User: What is the target?

Expert: A VWA domain-containing protein from a Chthoniobacterales bacterium.

User: The target sequence is: MPLRSVPVQAALPLNDETYEPRNNTALLDAIGQTIDELGKSLAALPEKDRPGQVIVAILTDGLENASRRYAWTDVADRIKQQTAGYKWTFLFLGANQDAIATAAQLNIAAGNSASYVADAAGSAASHAAFSRKARALRRNSMGIASQEETADAAAPMATILQEEDGKQRKSR

The starting 72-residue minibinder is: DDARRLKTFLVQFAGIIVIVTFEFDEDGSVRLRSFRTTDPDARFEVEAERDDDDDDPDGVVAISVRLIDPDR

Predicted complex (target, then binder):
């Protein structure tokens, strides 16, 4: 049975020394630590046990203002390395008109980034667009993509998001 | 070539960052591999929903992460 709805309590904080839970956003630290920890975890596996696809989706409703461990260039270099050397896919959805510029600063391709509207419909659209793009990328790399999925794999994320946003706001 | 896949979601909302990693197996089943957050006291609901297309072994999975109101 697929996982439907499972309440979870966080067991481990991201980083106690760098997190301040009020009014601060440590987005660069969160991204950098995620890449380092996931990469270390996968490197500890025998090669045959490593996943064939790694997708990192970054959805943010805020700006960076509190990171103390990772500079913008530290994260951008990691994203470039994981993309080019290990075929990780990074997707970036931001809740402001600067999302594509922010993603570019992080070495995330403009076709893999978009701005979404930060409300219930926009959030639902962002998740649907991410899922749609991720599926298309996977099936295209396996040579089993439909014509629609081949188009989605090539389409800018912003185009897919616009379509999904329209679906979420339909029938008012 | 490897059917095992990882999807990691780094979601920032309301001053909280949530990082959820799902592992997708060859049969299309999904498991929660890891869950981390910058607020260890918050509770979250993780929902994963398979596309009902039985002809596709990979299935499309709708994945959402929601903060649970502690008063509920």
């Amino acid at each position: 049975m697929p996982l439907r709805s499972v309440p979870v309590q966080a067991a481990l904080p991201l980083n106690d020394e760098t997190y301040e839970p009020r009014n601060n956003t440590a987005l660069l630290d969160a991204i950098g630590q995620t890449i380092d920890e996931l990469g270390k975890s996968l490197a500890a596996l025998p090669e045959k046990d490593r996943p064939g696809q790694v997708i990192v989706a970054i959805l943010t409703d805020g700006l960076e203002n509190a990171s103390r461990r990772y500079a913008w260039t530290d994260v951008a270099d990691r994203i470039k390395q994981q993309t080019a050397g290990y075929k990780w896919t990074f997707l970036f959805l931001g809740a402001n008109q600067d999302a594509i510029a922010t993603a570019a600063q992080l070495n995330i391709a403009a076709g893999n980034s978009a701005s979404y509207v930060a409300d219930a419909a926009g959030s639902a659209a962002s998740h649907a667009a991410f899922s749609r793009k991720a599926r298309a990328l996977r099936r295209n790399s396996m040579g089993i993509a439909s014509q629609e999925e081949t188009a989605d794999a090539a389409a800018p994320m912003a185009t897919i998001l616009q379509e999904e946003d329209g679906k979420q706001r339909k029938s008012r | 070539d490897d059917a095992r896949r990882l999807k990691t979601f780094l979601v920032q909302f309301a001053g909280i960052i949530v990082i959820v990693t799902f592992e997708f197996d060859e049969d299309g089943s999904v498991r929660l591999r890891s869950f981390r957050t910058t607020d260890p006291d918050a509770r979250f609901e993780v929902e994963a929903e398979r596309d009902d297309d039985d002809d596709d072994p990979d299935g499309v999975v709708a994945i959402s992460v929601r903060l649970i109101d502690p008063d509920r």

Where does it sit?

Expert: Its first strand pairs with target strand Q53 to T60, between helices carrying A30 to L42 and H127 to R139. All structures and binding effects here come from a prediction model's assessment of the interface, not from measurement.

User: Swaps name binder residues, and their partners are the target's. Take F22W and V46W: F22 has no steady partner, while V46 rests on target V8. Is the prediction stronger, weaker or unchanged?

Expert: Weaker, so the start remains the baseline. No reliable pose emerges; two bulky indoles may crowd the binder's sheet.

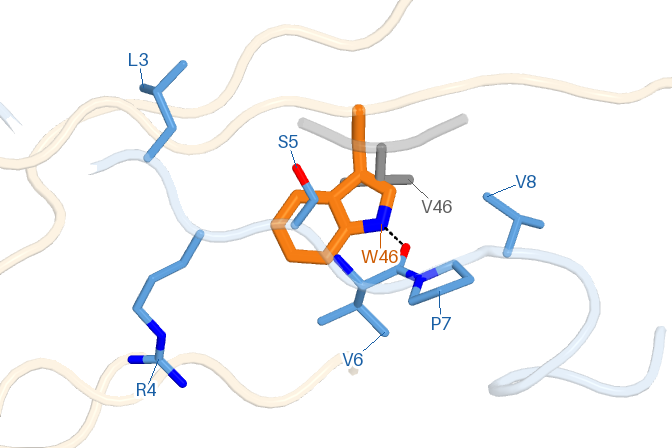
V46W near target V6 and V8, with the old side chain gray, the new one orange and the target blue. Dashes in these pictures mark polar contacts in a single prediction; the text counts only contacts that most of the models share.

User: In the first strand, L6 touches target L42 and P51, L10 touches A30, I31 and I58, and F13 grazes D61. Would you expect L6T, L10W and F13L to loosen the hold?

Expert: Yes, it is predicted to loosen, with placement uncertain. Threonine may underfill one greasy patch, or tryptophan overfill the other.

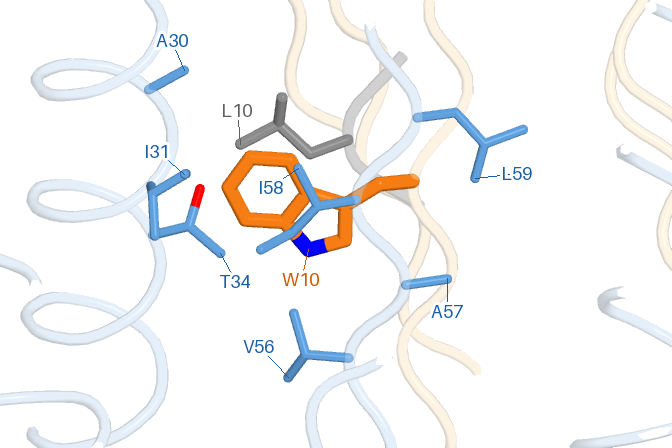
L10W beside target A30, I31 and I58.

User: F9 lies on target A57 and F130, F35 on V8, and F44 pairs backbones with V8. Does F9D with F35Y and F44M bind more tightly?

Expert: No, predicted binding is weaker, with no dependable pose. Burying aspartate's charge against nonpolar residues is a plausible cost.

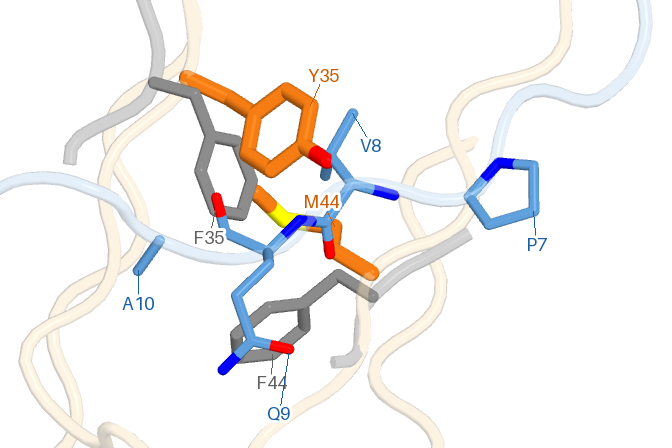
F35Y and F44M overlaid on the earlier pose, near target P7 to A10.

User: How do F9I and L10V fare, at those same hydrophobic contacts?

Expert: Worse in the model, which cannot place the binder with confidence. Both stay greasy but shrink, suggesting that reach matters too.

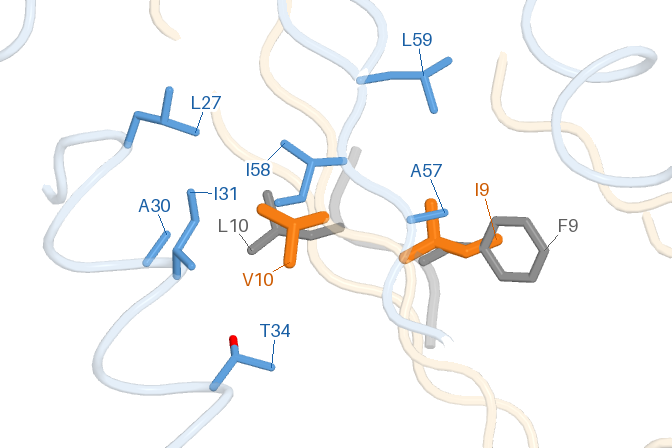
F9I and L10V with target I31, A57, I58 and L59.

User: Among the loops, T38 has no steady partner, D56 forms salt bridges with target R135 and R139, and I68 brushes P7. Is T38V, D56Y and I68E predicted to be better?

Expert: No, worse, and the pose is unresolved. Tyrosine cannot form those bridges, though the other swaps may contribute.

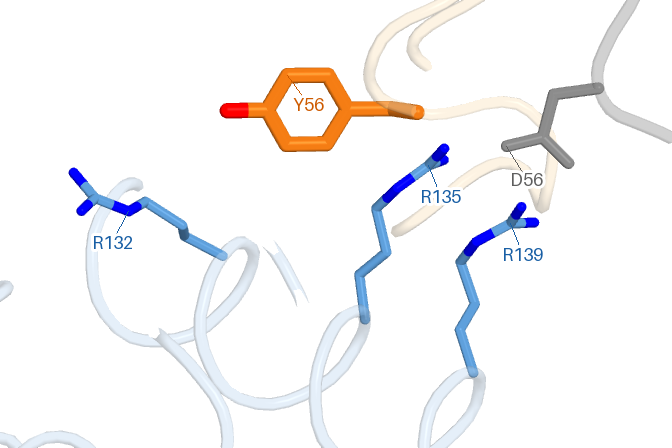
D56Y overlaid on the earlier pose, by target R132, R135 and R139.

User: A14, in a loop, hydrogen-bonds to target D61 through its backbone. Verdict on A14G with F35Y and I68F, near target V8 and P7?

Expert: Neutral, as predicted. The pose shifts, and neither new ring finds a steady partner. Glycine keeps the D61 bond, which needs no side chain.

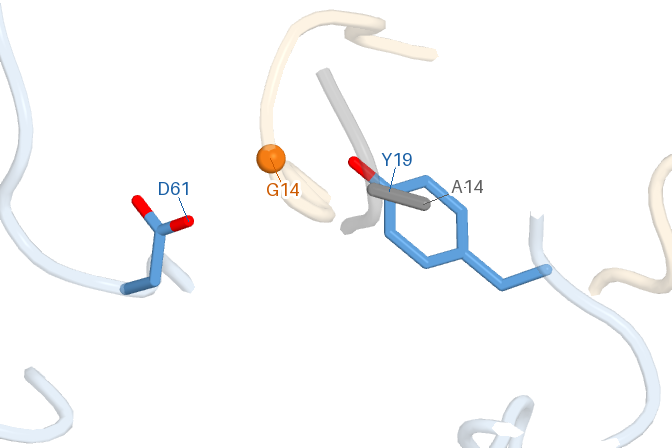
A14G with target Y19 and D61.

User: R5 leans on target Q53 and the like-charged R138; I19, in the second strand, touches T34. Sort R5Y with I19A: stronger, weaker or no change?

Expert: No predicted change. Tyrosine keeps both partners without the repulsion, while alanine hardly reaches T34, so gain and loss may cancel.

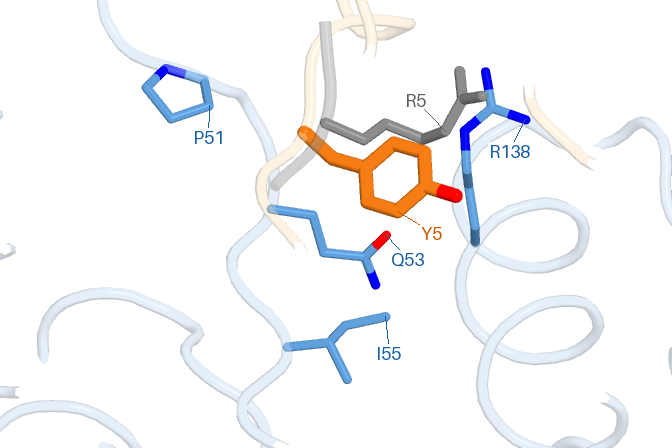
R5Y beside target Q53 and R138.

User: V11 rests on target L59, V46 on V8, and A48 on nothing steady. Should V11G, V46R and A48V loosen the hold?

Expert: Yes, the model expects so, and offers no trustworthy pose. Glycine removes the side chain covering L59 and may destabilize the pairing strand.

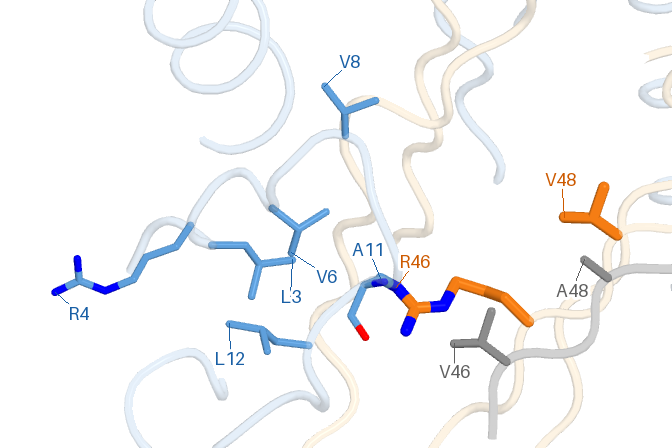
V46R and A48V near target V6, V8 and A11.

User: Do R5E, V11W and V46A, facing target R138, L59 and V8 respectively, give tighter binding?

Expert: No, it is computed to be weaker, with uncertain placement. Glutamate should suit R138, so the bulky tryptophan or trimmed position 46 seems a likelier cause.

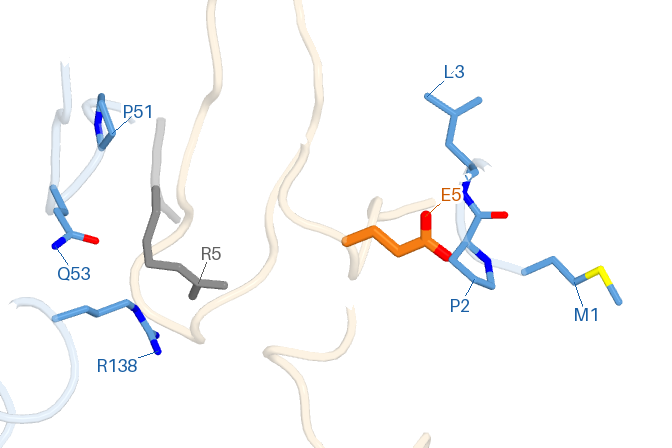
R5E overlaid on the earlier pose, near target Q53 and R138.

User: D1 has no steady partner. T8 pairs backbones with target I55 and A57 and touches V56. How does D1P with T8V compare?

Expert: It fares far better in the prediction and becomes the baseline. In a shifted pose, proline skims target M142 and valine keeps threonine's contacts. Replacing a hydroxyl with a methyl probably suits nonpolar V56, but neither swap is tested alone.

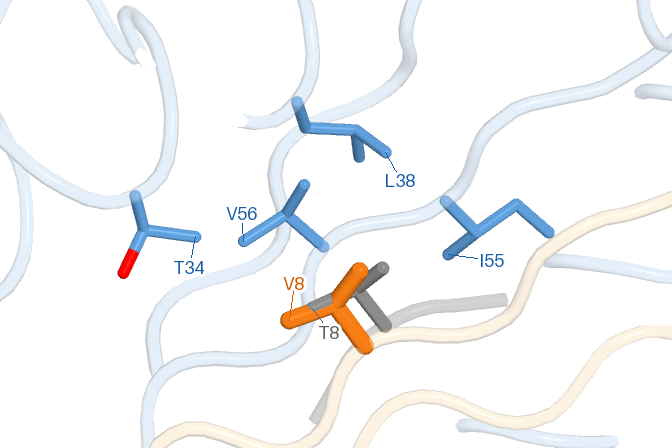
T8V among target T34, L38, I55 and V56.

User: R5 adjoins target Q53 and R138, while strand residues T37 and E47 lack steady partners. Is R5S, T37S and E47T predicted better?

Expert: No, comparable, so the baseline stays. Serine retains only Q53, and the others still find no partner. Position 5 seems tolerant.

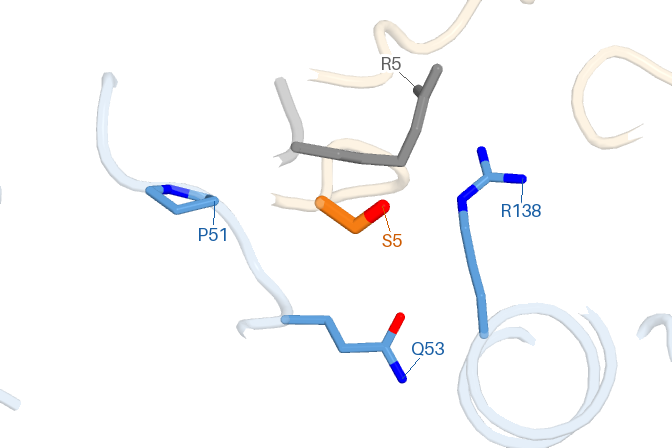
R5S near target P51, Q53 and R138.

User: L6 now nestles among target L38, L42, P51 and V54. Loop residue D58 forms a salt bridge with R138, and D41 has no steady contact. Verdict on L6F, D41E and D58E?

Expert: Strongly detrimental in the model, with no credible pose. Both acids keep their charge, so I suspect phenylalanine overfills the pocket.

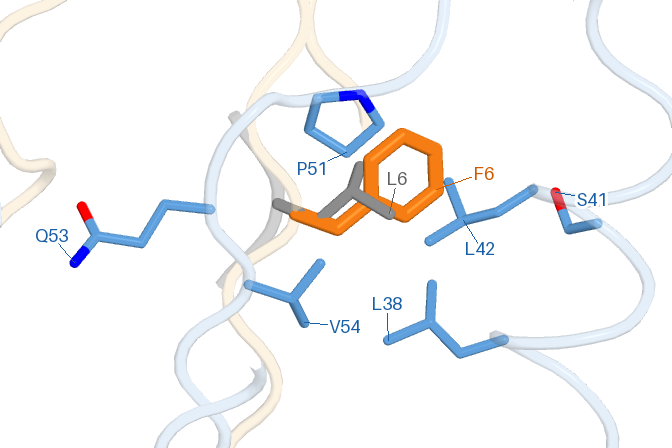
L6F among target L38, L42, P51 and V54.

User: Third-strand R33 hydrogen-bonds to target S41, and loop residue D39 to Y19. Which bin for R33I with D39W: stronger, weaker or unchanged?

Expert: Much weaker, by prediction. Isoleucine only grazes target V6, tryptophan has no steady partner, and the shifted binder loses contacts along its first strand. The two lost hydrogen bonds may help position it.

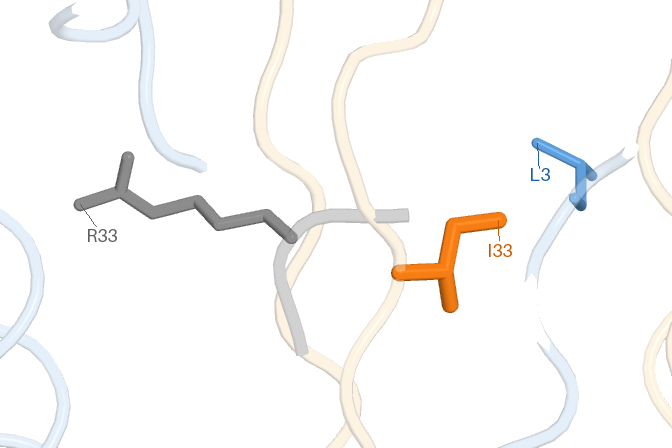
R33I near target L3, with the old binder overlaid on the new pose.

User: D56 now only brushes target R135, and fifth-strand V65 has no steady contact. Would D56Y with V65Y loosen the hold?

Expert: Yes, the modelled hold loosens. Y56 reaches target M142 as the pose moves, and Y65 finds nothing steady. These contacts don't explain the drop, though losing an acid near arginines could.

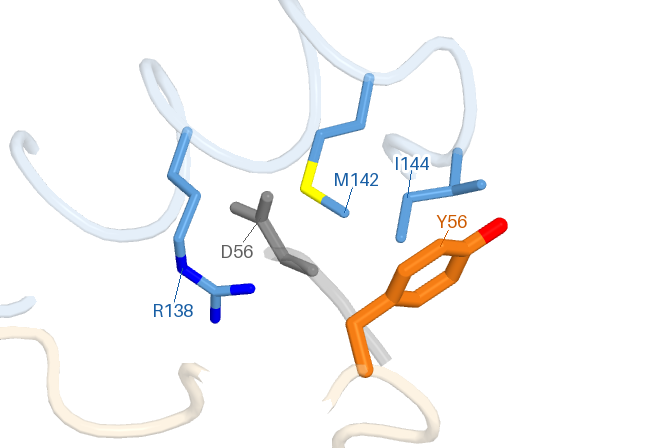
D56Y near target R138, M142 and I144, with the old binder overlaid on the new pose.

User: A14 still bonds to target D61, and fourth-strand R50 skims target L3 and R4. Does A14G with R50V bind more tightly?

Expert: No, predicted binding is essentially unchanged. Glycine keeps the bond and valine grazes target R4, so little seems lost.

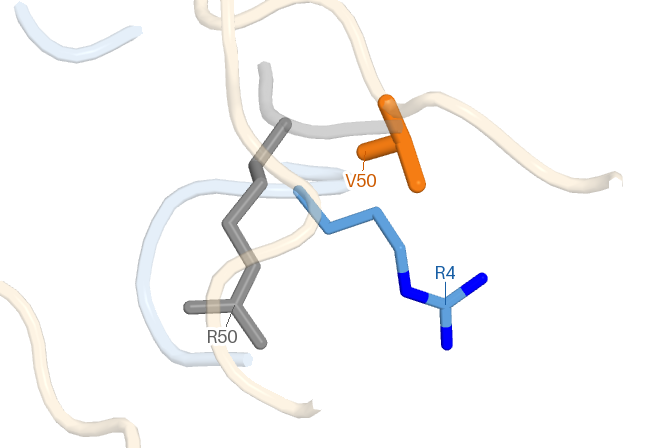
R50V near target R4, with the old binder overlaid on the new pose.

User: First-strand K7 hardly reaches target I55, and E45 has no steady partner. How do K7L and E45R fare, together with A14G beside D61?

Expert: Far better, the model predicts, making this the baseline. Leucine settles against target I55 and A134, glycine keeps its bond, and R45 stays unengaged. Binder R5 gains hydrogen bonds to target Q53 and S141. Leucine's nonpolar fit is the likeliest reason, although it is not isolated.

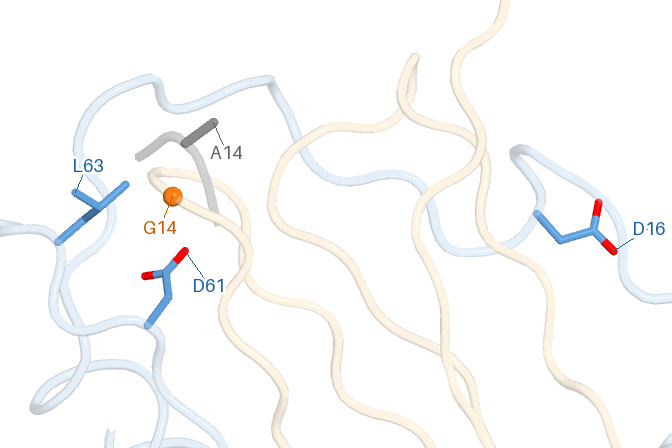
A14G with target D16, D61 and L63.

User: F9 now spans target A57, H127 and F130, while G28 brushes R138. Is F9M with G28S predicted to be the better binder?

Expert: No, worse. Methionine keeps only F130, and serine has no steady contact. A flexible chain probably covers this patch less well than a ring.

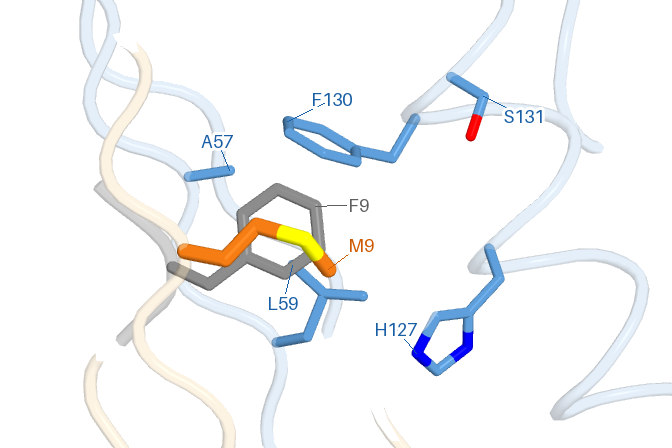
F9M with target A57, H127 and F130.

User: Which design is best overall?

Expert: The one carrying D1P, K7L, T8V, A14G and E45R, predicted to bind far better than the start, with a confident interface.

Its sequence is: PDARRLLVFLVQFGGIIVIVTFEFDEDGSVRLRSFRTTDPDARFRVEAERDDDDDDPDGVVAISVRLIDPDR

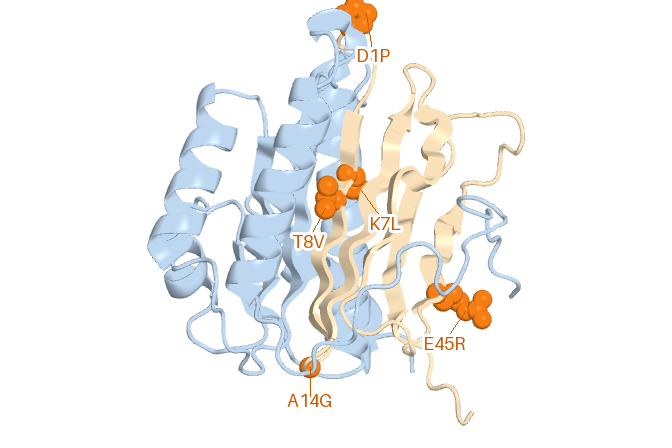
The final complex, target pale blue and binder pale orange, with changed side chains as orange spheres.

User: What does this target want from a binder?

Expert: The predictions favor a strand that pairs with target Q53 to L59 and carries well-fitted nonpolar side chains. That means leucine at binder positions 6, 7 and 10, valine at 8 and 11, and phenylalanine at 9. Around it, they favor R33 bonding to target S41 and an acidic loop, notably D58, facing target R135, R138 and R139. Binder positions 5 and 14 look forgiving.

They disfavor resizing 6, 10 or 11, removing the ring at 9, placing tyrosine at 56, or replacing V46. Since every design combines swaps, each single-position preference remains an inference.